Designing a minibinder against a MaoC family dehydratase

A tryptophan, the largest of the side chains, sits on a strand of our target, a MaoC family dehydratase from Chloroflexota. That strand, with nearby helices and loops, forms the site for a 64-residue minibinder. All the structures and binding effects here come from computational prediction, and none from laboratory measurement.

Target: MPEASLLTDEVRALVGRETRLGRVQVTPRAYRRAYEVYVGGAPARVPAEGEPVPGYVITGLESESEAPPFPELLPNSLLIANEWAFERPLRMGEWLEMVHRVTDVRERFGGRFGYSIDVLSETAFFDAEGRLVARSGRTMTQYSAAESGAGGEE

Starting binder: MKIKLTLYVKSEDDTIETIGMKILAALPNIVKITVRADIEEIELDDKGELRPTGFDVNIEMEAA

At the start, the binder's first helix lies against target Y38, Y56, T59 and the tryptophan, W84. Its second strand makes backbone hydrogen bonds with target I80, N82 and W84. Every edit is to the binder, and each mutant is built on and compared with the current lead, the best design so far.

Problem. Characterise the predicted binding outcome of E17M with E40H.

Solution. Predicted binding is about unchanged, so the current lead stays. In the helix, methionine keeps the glutamate's packing on target T59 and W84 and its backbone hydrogen bond to N82. On the second strand, histidine gives up a salt bridge to target R112. Neither negative charge seems essential here.

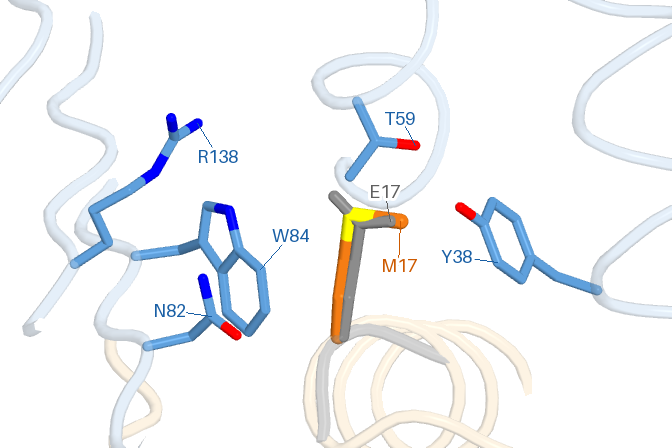
E17M, with the old side chain gray, the new one orange, and target residues including T59, N82 and W84 blue. In every panel, a dashed line is a polar contact in that particular model; the text counts only contacts that most of the models share.

Problem. Can you tell me whether the E40S, L44F mutant is predicted to lose or gain affinity?

Solution. Neither, to speak of, and it is set aside. Serine also drops the bridge to target R112, further evidence that it is dispensable. Farther along the strand, leucine 44 only grazes target E153, and phenylalanine finds no lasting partner.

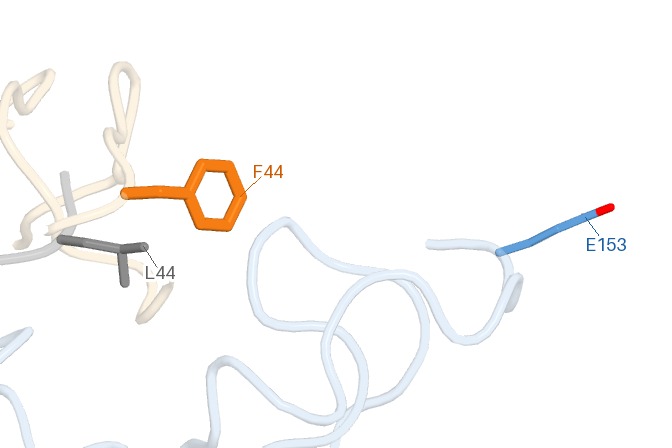
L44F beside target E153.

Problem. In what direction, if any, would I33M, V35A and I42F move predicted binding?

Solution. Sharply downward. The second strand slides: position 33 pairs with target F86 instead of W84, and position 35 with W84 instead of N82. Phenylalanine 42 packs on target L78, R112 and F113, but the binder's helix loses contacts with T59, W84 and F86. That loosening may be the cost, though no single edit can be blamed.

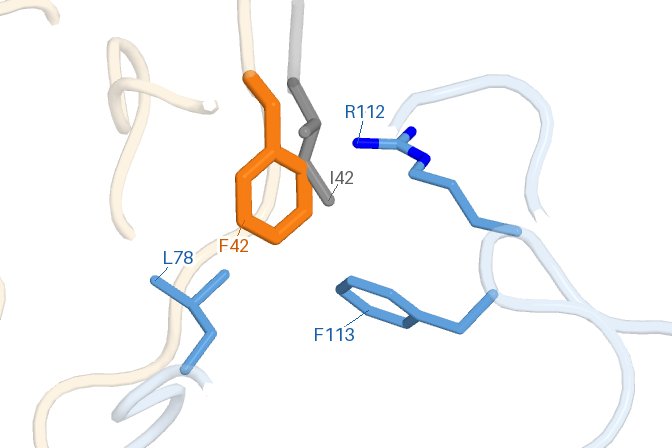
I42F near target L78, R112 and F113, with the old binder laid onto the new pose.

Problem. Suppose the current lead acquires M21V, K32W and R36W. Which way would predicted binding move?

Solution. Probably nowhere, and the edits are dropped. Though shorter, valine in the helix still reaches target Y38, Y56, T59 and W84. Tryptophan 32, in a loop, keeps contact with target A85 but loses the lysine's salt bridge to E83. Tryptophan 36 rests on target A81 as arginine did, so the added bulk appears to buy little.

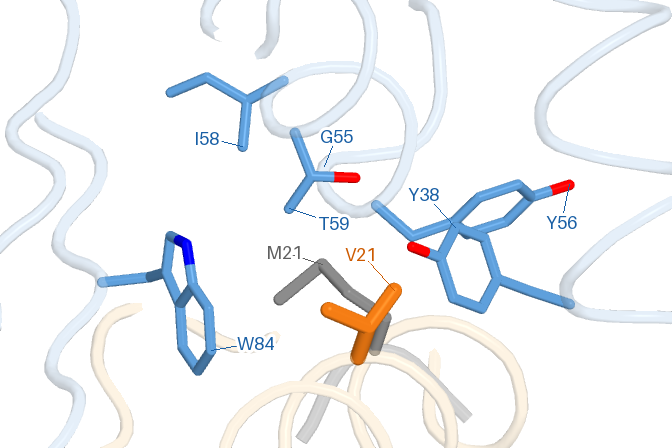
M21V among target Y38, Y56, T59 and W84.

Problem. True or false: the M21V, V35W mutant is predicted to bind less tightly than the current lead.

Solution. True, and by a wide margin. Tryptophan 35 lies across target N82, E83 and W84, and its backbone pairing moves from N82 to W84. The binder shifts, and valine 21 misses target T59. Since the previous mutant tolerates M21V, suspicion falls on the large ring, which may crowd the paired strands.

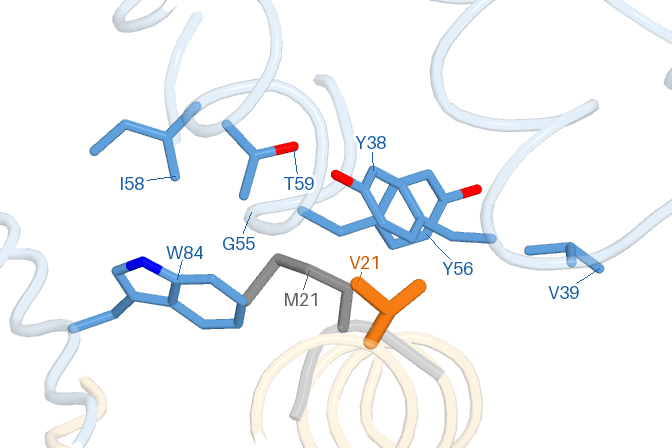
M21V with target Y38, Y56, T59 and W84 around it.

Problem. Characterise the predicted effect of L24F with L44I.

Solution. Predicted binding is impaired. Phenylalanine in the helix keeps the leucine's contact with target F86 and adds G55, while isoleucine 44 reaches target G151. However, the pose shifts, and binder E17 loses its hold on target N82 and W84. The ring may be too bulky there, but neither edit is tested alone.

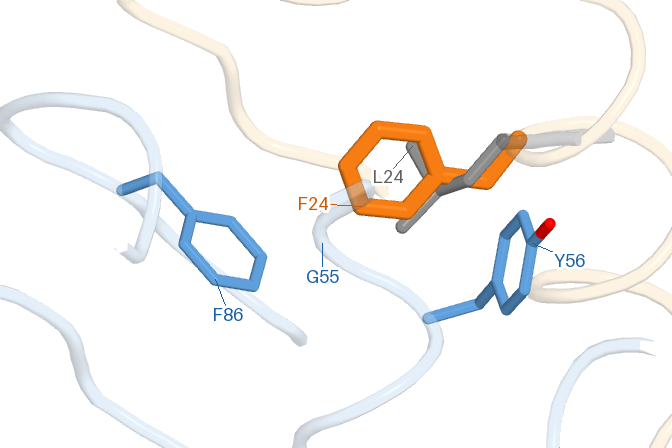
L24F next to target G55, Y56 and F86.

Problem. Would the I16P, A37V mutant be expected to lose or gain affinity?

Solution. It gains predicted affinity and becomes the current lead. Proline keeps the isoleucine's contacts with target L79, A81 and N82 but releases I80. Position 37 now pairs with target N82 instead of I80, a slide of two residues. In the helix, binder M21 gains target I58, and L24 gains G55 and Y56. Proline suits the start of a helix and valine suits a strand, so either could favor this seating.

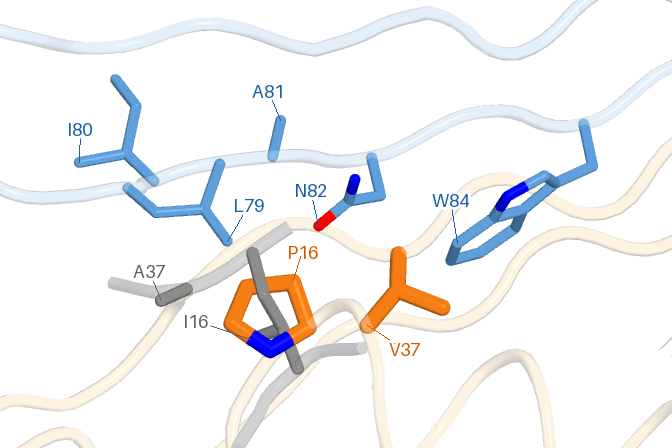
I16P and A37V along target L79, I80, A81 and N82.

Problem. In what direction, if any, would E17M with R36H move predicted binding?

Solution. It stays roughly put, and so does the current lead. Methionine again preserves the contacts with target T59, N82 and W84. Histidine 36 trades a salt bridge with target E83 for packing on A81. As the pose shifts, binder K32 takes over that bridge, which may compensate.

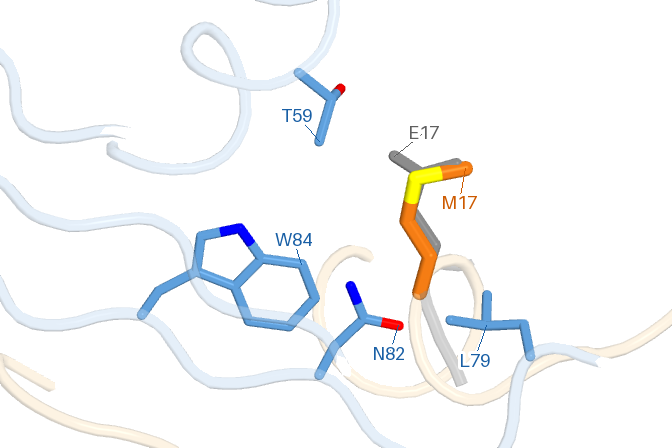
E17M near target T59, N82 and W84.

Problem. If the current lead acquired V37I and I42F, where would predicted binding go?

Solution. Upward, most likely, and both edits are carried forward. Isoleucine 37 keeps the backbone bond to target N82. Position 42, which touched only target R112, now covers L78 and F113 too, a greasy patch well suited to an aromatic ring. Binder E17 also gains a hydrogen bond to target Y38, while losing the one to N82. I42F appeared earlier in a much weaker mutant, so its value may depend on its company.

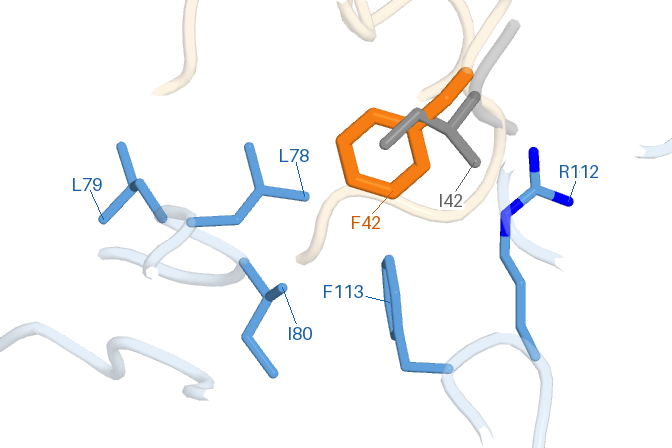
I42F against target L78, R112 and F113.

Problem. True or false: the E17D, I39G mutant is predicted to bind more tightly than the current lead.

Solution. False; it fares far worse, and the prediction cannot place it with confidence. In the current lead, E17 bonds to target Y38 and packs on Y38, T59 and W84, while I39 pairs with and packs on target I80. Aspartate shortens the reach and glycine makes a strand floppier, so either could contribute, but there are no reliable new contacts to check.

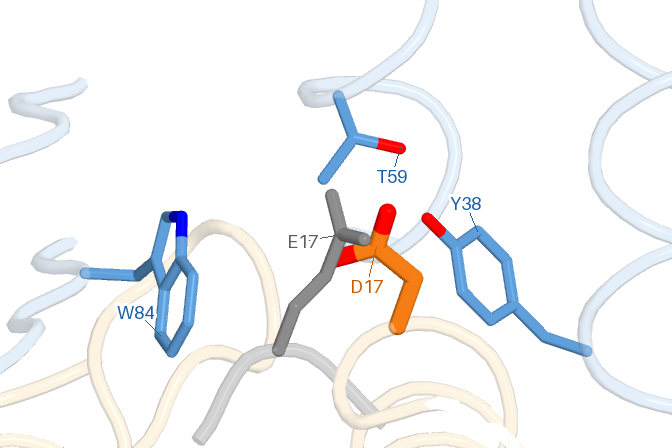
E17D near target Y38, T59 and W84, with the mutant laid onto the earlier design's pose.

Problem. Characterise the predicted outcome of I39A with F42Y.

Solution. Predicted binding is impaired. Alanine loses both the pairing and the packing with target I80, and its backbone bonds to R112 instead. Tyrosine keeps only target F113 of the phenylalanine's partners, and the binder shifts. A smaller side chain and an added hydroxyl could each suit this nonpolar region poorly.

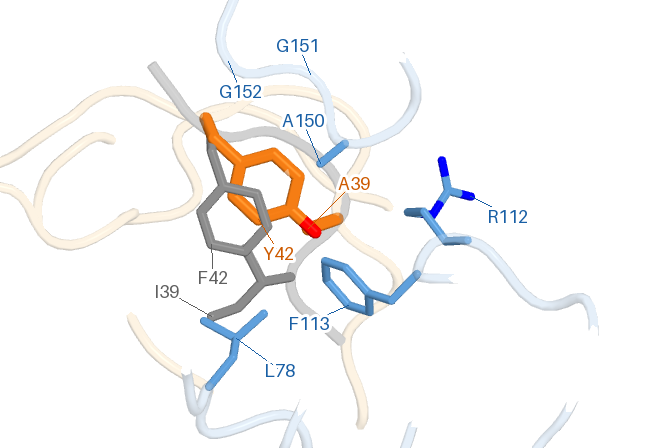
F42Y and I39A near target L78, R112 and F113, with the old binder laid onto the new pose.

Problem. Tell me, please: does the K32L, I33V mutant lose or gain predicted affinity?

Solution. Neither, really, so it is not kept. Leucine still touches target E87 but cannot form the lysine's salt bridge. Valine, branched like isoleucine, preserves both pairing and packing with target F86. A bridge from binder R36 to target E83 may offset the lost one.

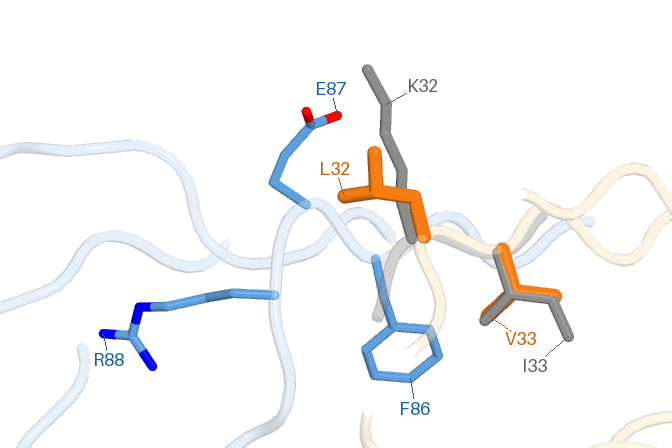
I33V and K32L beside target F86, E87 and R88.

Problem. Which way, if any, would I39N with L44A move predicted binding?

Solution. Downward. Asparagine loses the isoleucine's grip on target I80 and finds no stable replacement; the pose shifts, and binder E17 leaves target Y38. Position 44 has no lasting contact before or after, so the likelier cause is the polar side chain at 39, which is also a poorer strand former.

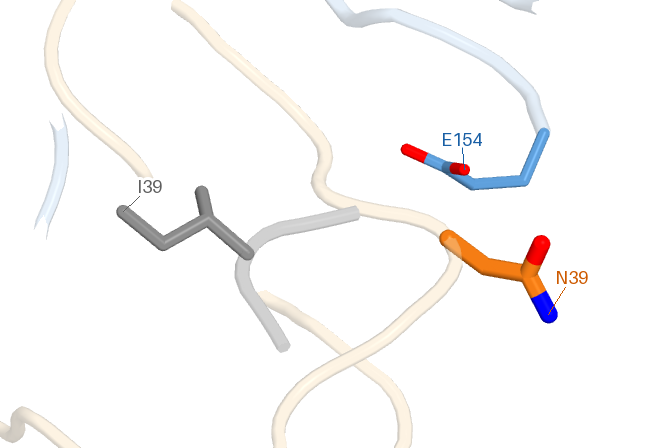
I39N with target E154, the old binder laid onto the new pose.

Problem. Imagine the current lead acquiring K32P, A63L and A64N. How would predicted binding respond?

Solution. It most likely rises, and this mutant becomes the current lead. Proline gives up the salt bridge to target E87 and merely brushes F86 and E87, but neighboring binder V31 now packs on target R88 and P89. A stiffer loop may hold it there. Positions 63 and 64, at the chain's end, make no lasting target contact before or after, so the contacts cannot explain any part they play.

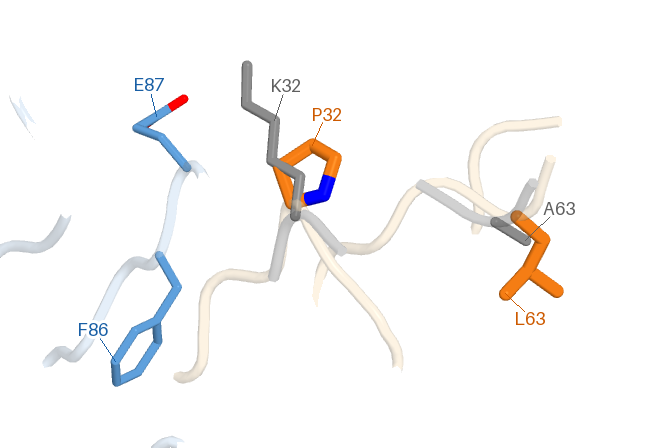
K32P and A63L, with target F86 and E87 drawn.

Problem. True or false: the L24V, R36L, I39L mutant is predicted to bind less tightly than the current lead.

Solution. True, and much less tightly. Valine 24 retains target G55, Y56 and F86. Leucine 36 touches target E83 without the salt bridge, and leucine 39 keeps I80 while adding L78 and a backbone bond to R112. Elsewhere, binder F42 loses target L78 and E17 loses Y38. Leucine 39 may displace the ring, but the contacts hardly account for so large a drop.

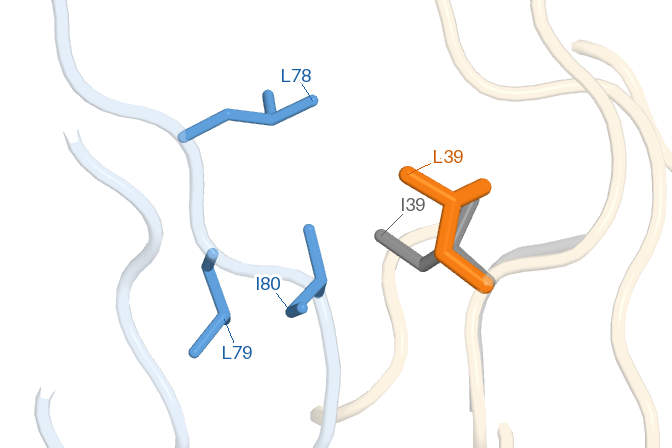
I39L beside target L78, L79 and I80.

Problem. Characterise the predicted binding outcome of E17D with V31I.

Solution. Predicted binding is impaired. Isoleucine keeps the valine's loop contacts with target R88 and P89. Aspartate keeps the hydrogen bond to target Y38 but loses the packing on Y38, T59 and W84. Since methionine was tolerated at 17 in earlier leads, side-chain length probably matters more than charge.

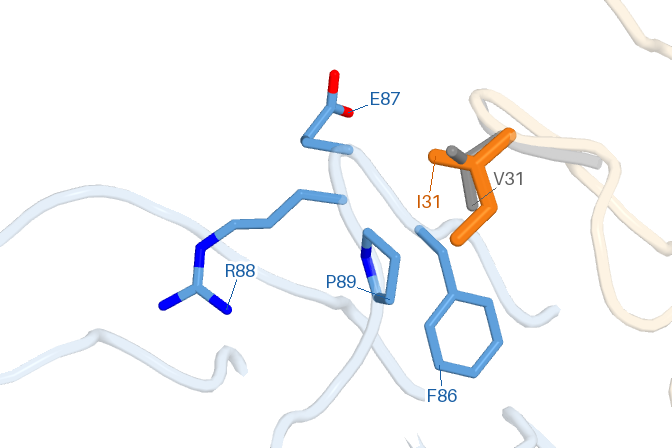
V31I near target F86, E87, R88 and P89.

The best design overall carries I16P, K32P, A37I, I42F, A63L and A64N. It is predicted to bind far better than the start, with a confidently modelled interface.

Final binder: MKIKLTLYVKSEDDTPETIGMKILAALPNIVPITVRIDIEEFELDDKGELRPTGFDVNIEMELN

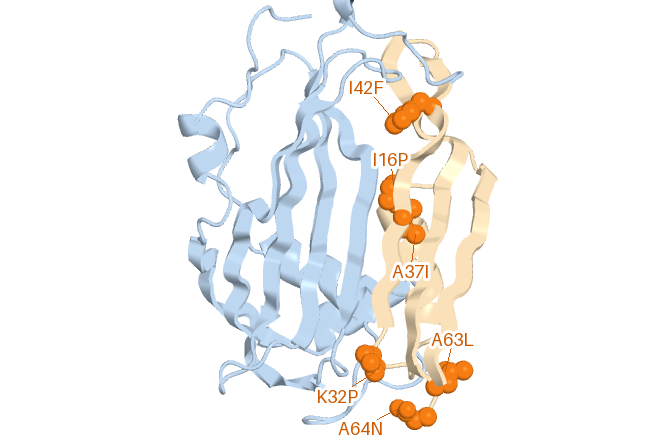
The final complex, with the target pale blue, the binder pale orange, and side chains that differ from the start as orange spheres.

What does this target want? The predictions favor a binder strand whose positions 33, 35, 37 and 39 pair with target F86, W84, N82 and I80, using branched nonpolar side chains, particularly isoleucine at 39. Beyond it, they favor phenylalanine at 42 against target L78, R112 and F113. In the helix, they favor a long side chain at 17 and nonpolar ones at 21 and 24, covering target Y38, Y56, T59, W84 and F86. Prolines at 16 and 32 accompany predicted gains, with binder V31 resting on target R88 and P89.

Salt bridges from binder positions 32 and 40 look optional. The predictions argue against aspartate at 17, tryptophan at 35, tyrosine at 42, and replacing leucine 24 or isoleucine 39, though each of these is tested only alongside other edits.